The target was a DJ-1/PfpI family protein from an Anaerolineales bacterium.

Target sequence: MSHNKQMTLPDILILVAPHFEEKAVVYCLSTLRQQGLLVSLVSITPGKVQSRRGMSLCPDASLSEMEDLLATAPADKHQLVLLAGGADCAATILADPRTHYLVQRVLQRGGWLATMAETYELVRETGLLHADWLDRFLRQGSGVETAVFVQQIVDCMAAI

Starting minibinder sequence: SRREREIASLEDQLESTRRQLRFWKRVRKRARNAPDANSPDGKKRIQDITDFMEVLKKRERSLERRLAALR

Backbone model:
Amino acid sequence: MSHNKQMTLPDILILVAPHFEEKAVVYCLSTLRQQGLLVSLVSITPGKVQSRRGMSLCPDASLSEMEDLLATAPADKHQLVLLAGGADCAATILADPRTHYLVQRVLQRGGWLATMAETYELVRETGLLHADWLDRFLRQGSGVETAVFVQQIVDCMAAI
Amino acid sequence: SRREREIASLEDQLESTRRQLRFWKRVRKRARNAPDANSPDGKKRIQDITDFMEVLKKRERSLERRLAALR
């Protein structure tokens, strides 16, 4: 279980749920942190979260803790929320109302939503994105390797 | 014009809100049909979805009123 009671305001939130694709998530987390970005691993379930192939990770925060932190964030702090794949993980994340509260707050503040390729269609189904937010939606295109996608995230954050 | 841009933005937000309501109706239906629907966790999940749908319905009504005032 995460005991992180002192959280810095992250640049990037990686949302995970049970059955997350561990190879892609760990690569994103590690590479983005190596770039000097403040990255929080955020789980929708309490305690440790287990990946698709059985890796257990301790998240940095729960969804509720992150919502509370972001409620106090400066209005001009731009953040990126990354929805982890695979399909089962993304479906679980998107079926939690707290995810919708969080994503809307980030987008309303001028932030970004990013999705791994297998989660794009699930995001479309939710109706979350209206026209004002479409240019701040970064999706991993079909056939785009994780390393290329992470560089797109880095470039996005540098332009802010 | 500024007024025209505001109307278009509110219309997009209203459509988004209505799409979200349709999505959450489906999610709630699945939660009600799940094997654990009558467990404490299942009941809480259904209630949380219902509460969020009420937030969306209030937002829908607010957007409709704002559009009516501008049109």

Every structure and every effect on binding described here was a computational prediction, not a measurement.

The first step made D12->N and S16->Y in the binder's first helix. D12 had grazed the target's H130 and A131, while S16 had hydrogen-bonded to the backbone of target G127 and rested against H130. With these changes, predicted affinity fell sharply. The variant had no reliable bound arrangement. Tyrosine may have been too large for a site where serine reached the target's backbone, although D12->N could also have contributed.

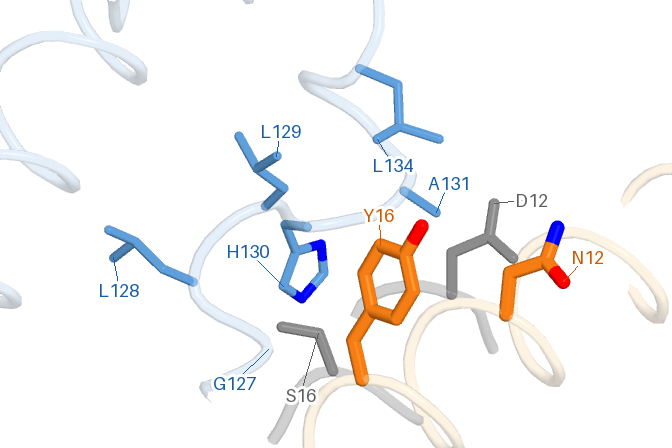
S16->Y and D12->N near target G127, H130 and A131, with old side chains in gray, new ones in orange and target residues in blue. Dashes in these pictures mark polar contacts in a single prediction; the discussion ignores those that don't recur across predictions.

Again from the starting sequence, I49->T altered a second-helix residue that had lightly touched target P97. Checked in silico, it looked like a major downgrade. Threonine made no lasting target contact, and binder F23 lost its packing against target H100. The isoleucine may have supported the neighbouring nonpolar contacts in a way that a smaller, polar residue could not.

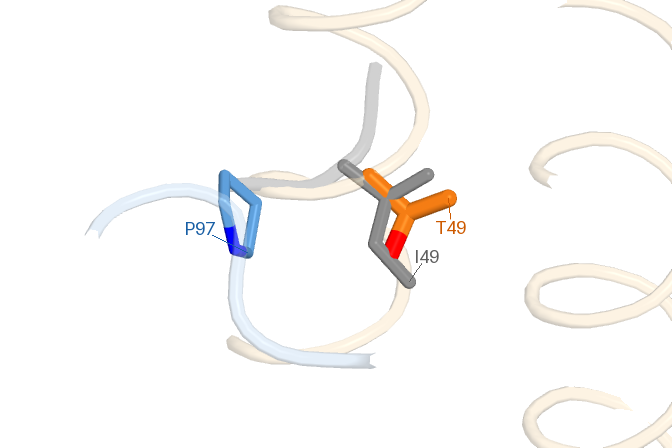
I49->T beside target P97.

S16->N next replaced the serine at the target's G127 backbone, and R26->E reversed a binder charge that had brushed target E125. Predicted binding deteriorated greatly relative to the parent sequence, the best design so far. No dependable pose emerged. Crowding at position 16 and repulsion between two glutamates were both plausible causes.

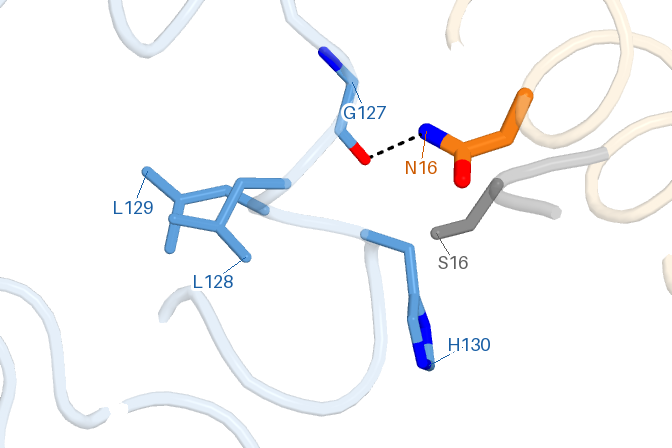
S16->N near target G127, L128, L129 and H130.

S9->A removed a binder hydroxyl that had hydrogen-bonded to target D132, and V55->I enlarged a second-helix residue at the fringe of target Y101. The pair was predicted to make the binder hold the target far less well. Its placement became uncertain. Alanine could not donate the side-chain hydrogen bond, a possible cause that was not separated from the added bulk at 55.

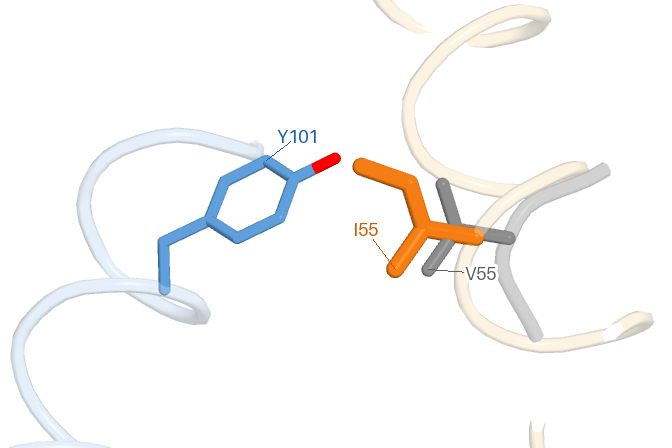
V55->I beside target Y101, with the variant laid onto the earlier pose.

The following step combined F23->L with R26->A. The binder's F23 had lain against target H100 and T126, and R26 had been just within reach of E125. So modified, the binder lost much of its computed affinity and found no convincing pose. Leucine may have covered the site less well than a flat ring, or the positive charge near E125 may have been missed.

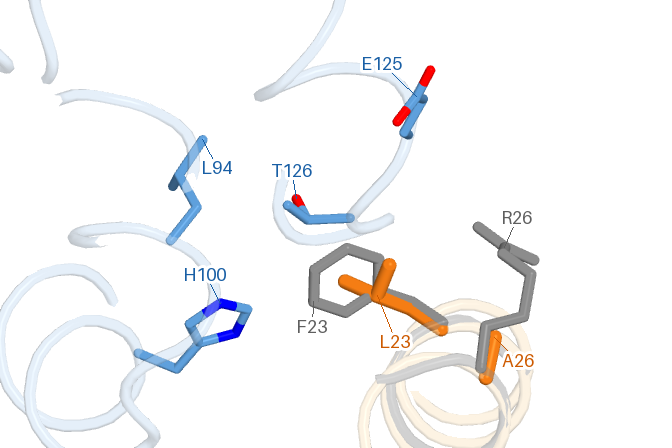
F23->L and R26->A near target L94, H100, E125 and T126, with the variant laid onto the earlier pose.

R19->K and L21->I were conservative changes in the first helix, where R19 had skimmed target T126 and G127 and L21 had made no steady contact. In the model, they amounted to a severe downgrade. K19 packed against G127 and I21 stayed clear of the target, so the contacts did not explain the loss.

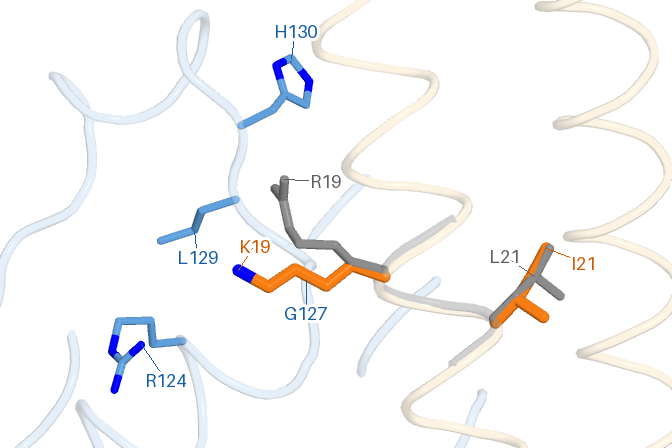
R19->K and L21->I, with target R124, G127, L129 and H130.

S16->H was then paired with Q20->M. Like S16, the binder's Q20 had faced the target's loop, lying against G127 and L128, and it had also hydrogen-bonded to target Q104. Modelled binding deteriorated steeply from the parent sequence, and no trustworthy pose remained. Three larger residues at 16 had now fared alike, suggesting a cramped site, though each had come with a second change.

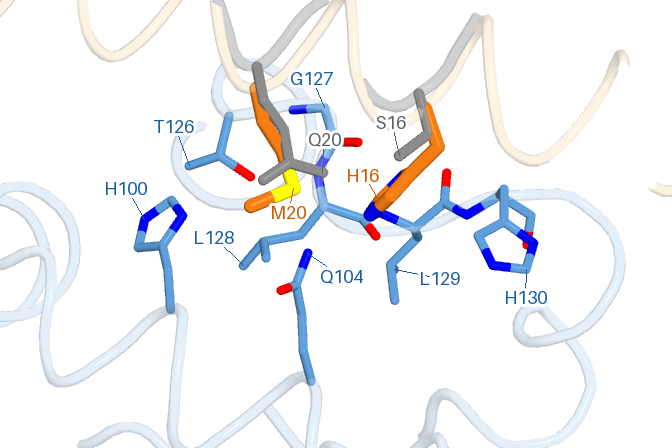
Q20->M and S16->H near target Q104, G127, L128 and H130, with the variant laid onto the earlier pose.

F52->Y added a hydroxyl to a second-helix ring that had nestled against target P97, H100 and Y101. It made the binder bind better in the prediction, and the variant became the parent sequence. Tyrosine kept the same three packing partners, so the contacts offered no clear explanation. Its hydroxyl may have suited the polar surroundings near target Q104.

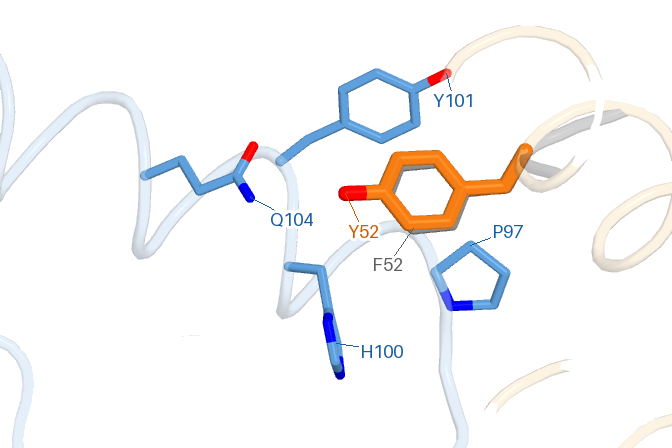
F52->Y among target P97, H100, Y101 and Q104.

On this parent sequence, S9->N and Q20->E altered the binder's hydrogen-bond partners for target D132 and Q104, respectively. Expected affinity dropped a long way, and the binder could not be placed with confidence. Asparagine may have had the wrong reach for D132, while glutamate would have brought a charge against the target's loop with no amide to donate a hydrogen bond.

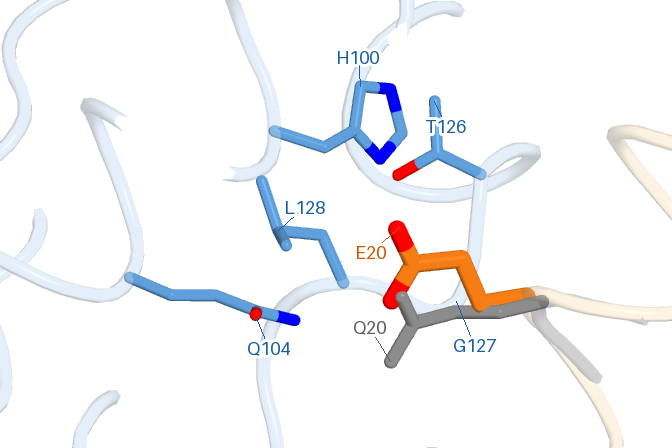
Q20->E near target H100, Q104, G127 and L128, with the variant laid onto the earlier pose.

W24->F shrank a binder ring that had spanned target A95, D96, P97 and H100, and V55->D put an acid where valine had barely reached target Y101. Evaluated computationally, the pair looked like an upgrade, and both changes were carried forward. F24 kept all those contacts except D96, and D55 hydrogen-bonded to Y101. Binder R19 gained packing against target E125 and T126, while Q20 switched its hydrogen bond from Q104 to H100. The smaller ring may have let the helix settle differently, but the new bond at 55 could equally have supplied the gain.

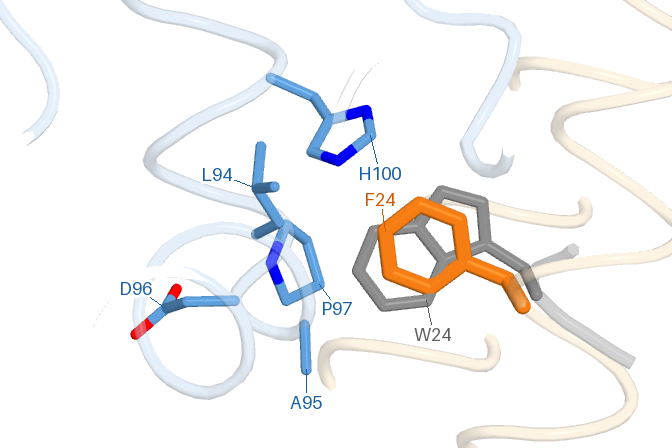
W24->F against target A95, D96, P97 and H100.

Q20->M returned, this time with D48->M. The binder's Q20 had been bonded to target H100 and packed against G127 and L128, while D48 had only grazed P97. Predicted binding held about steady, and the parent sequence was retained. M20 gave up the H100 bond but kept its packing and a backbone-to-backbone bond with target T126. M48 lay against target P97 and R98, binder R59 bonded to Q104, and R19 lost contact with E125. Gains and losses may have cancelled. Methionine was tolerable at 20 in this setting, which cast more suspicion on the earlier S16->H.

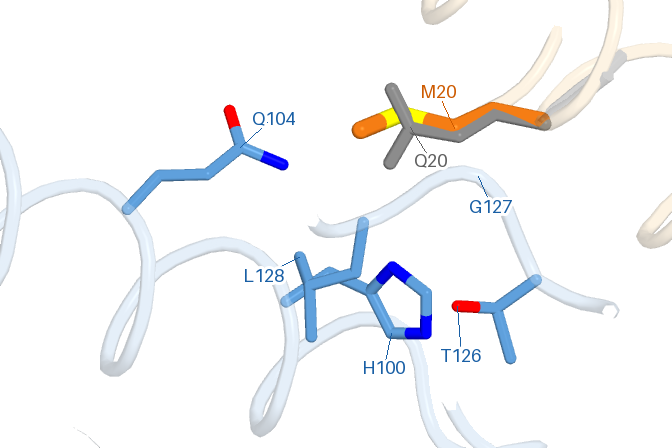
Q20->M near target H100, T126, G127 and L128.

D12->S and Q20->N shortened two first-helix side chains. In the parent sequence, D12 had packed against target H130 and A131 and bonded to the A131 backbone, while Q20 had bridged H100 and the loop. The changes made the binder a better predicted partner for the target, and both entered the parent sequence. S12 kept the A131 bond. N20 let go of L128 but kept the other contacts and added a second hydrogen bond to the backbone of target T126. Binder F24 gained contact with target D96, although R26 lost a salt bridge to E125. Shorter polar groups may have fitted the loop more closely, but neither change was tested alone.

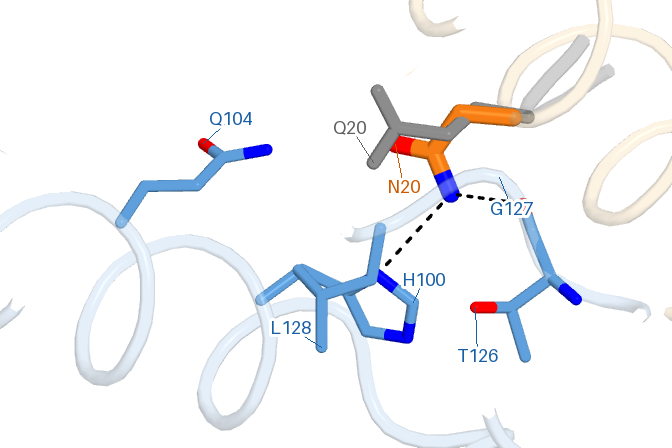
Q20->N near target H100, T126, G127 and L128.

S9->A was next combined with Y52->Q. The binder's S9 still bonded to target D132, and Y52 by now bonded to Q104 as well as packing against P97, H100 and Y101. Computed affinity plunged, leaving no credible pose. Glutamine could form hydrogen bonds but lacked the ring's broad face, so lost packing may have compounded the loss of the serine hydroxyl.

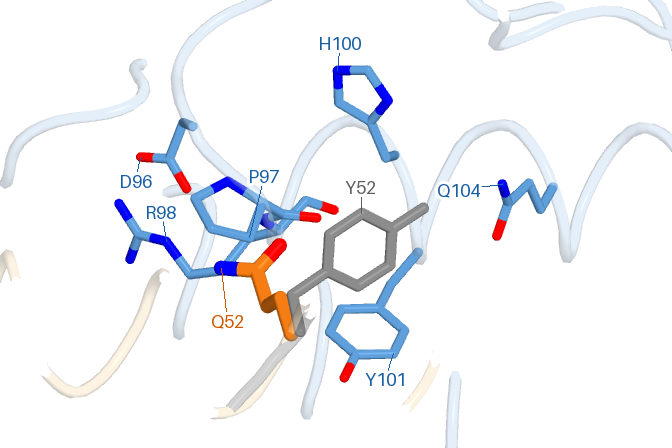
Y52->Q near target P97, H100, Y101 and Q104, with the variant laid onto the earlier pose.

S12->Q lengthened the binder residue bonded to the target's A131 backbone, and F24->W restored tryptophan over target A95, D96, P97 and H100. In silico, this was a heavy downgrade. Q12 touched A131 without the hydrogen bond, while W24 kept the ring's contacts and added a bond to H100. Binder F23 traded target L94 for H100, R19 lost T126, and V27 lost A95. The extra bulk may have displaced neighbours at a cost that the new bond could not repay.

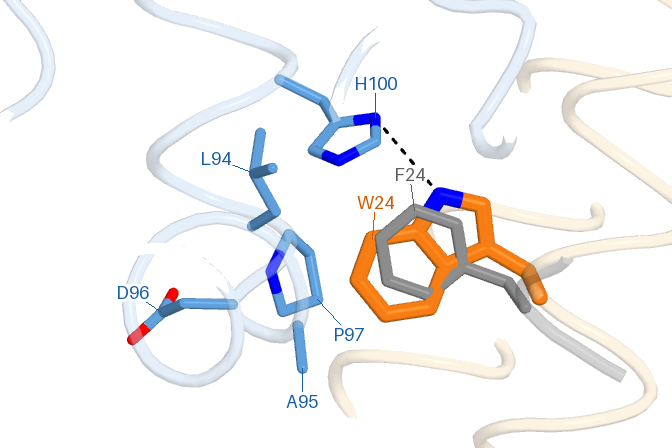
F24->W against target A95, D96, P97 and H100.

R19->D reversed a binder charge lying against target T126 and G127, and F23->Y added a hydroxyl to the ring packed against target L94, A95 and T126. Predicted binding deteriorated drastically from the parent sequence, with no well-defined pose. Aspartate may have been repelled by nearby target E125, or the hydroxyl may have been poorly accommodated in a largely nonpolar site.

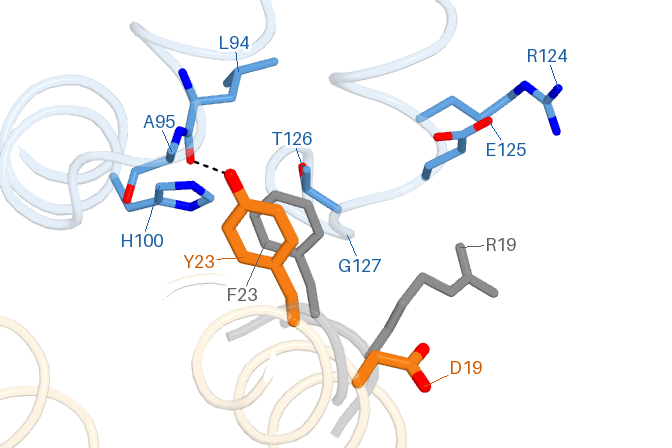
F23->Y and R19->D near target L94, A95, E125, T126 and G127.

F24->Y and Y52->F moved a hydroxyl between the two binder rings that had shared target P97 and H100. The exchange was predicted to make the binder bind far worse. The pose shifted: Y24 packed against target R139 and bonded to its backbone, and F52 met target Y120, F137 and R139. Binder S16, R19 and N20 lost their contacts with H130, T126 and H100, respectively. Since phenylalanine at 52 had supported the original pose in the starting design, the hydroxyl at 24 was the likelier disruption, though this remained an inference.

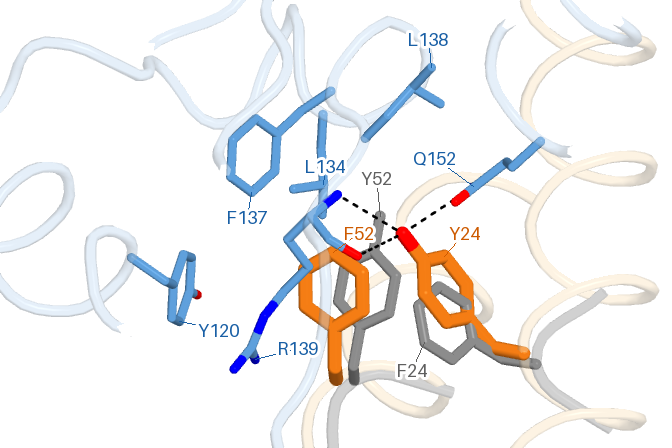
F24->Y and Y52->F near target Y120, F137 and R139, with the old binder laid onto the new pose.

The best design overall carried D12->S, Q20->N, W24->F, F52->Y and V55->D. It had a confidently modelled interface and was predicted to bind far better than the starting sequence.

Final sequence: SRREREIASLESQLESTRRNLRFFKRVRKRARNAPDANSPDGKKRIQDITDYMEDLKKRERSLERRLAALR

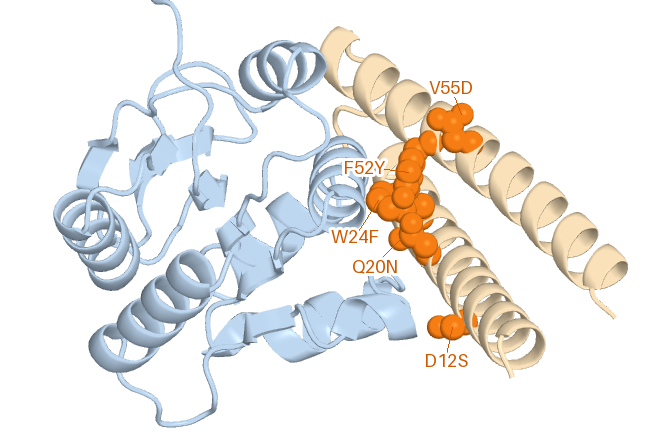
The final complex, with the target in pale blue, the binder in pale orange and side chains that differ from the start as orange spheres.

Over the target's helical surface from L94 to Y101, the predictions favored nonpolar and aromatic packing: phenylalanine at binder positions 23 and 24 and tyrosine at 52, flanked by V27 and I49. Binder D55 hydrogen-bonded to target Y101, and Y52 and R59 to Q104. Along the target's stretch from T126 to D132, they favored compact polar residues, namely serine at binder positions 9, 12 and 16 and asparagine at 20, with Q13 and R19 packed alongside. Three of those compact residues bonded to the target's backbone.

The predictions disfavored threonine at binder position 49. They also disfavored designs with larger residues at 16, glutamine at 12 or 52, acids at 19 or 20, tyrosine at 23 or 24, or replacements for S9 or R26, although these warnings all came from paired changes. Overall, they favored well-fitted rings beside short hydrogen-bonding side chains over added bulk.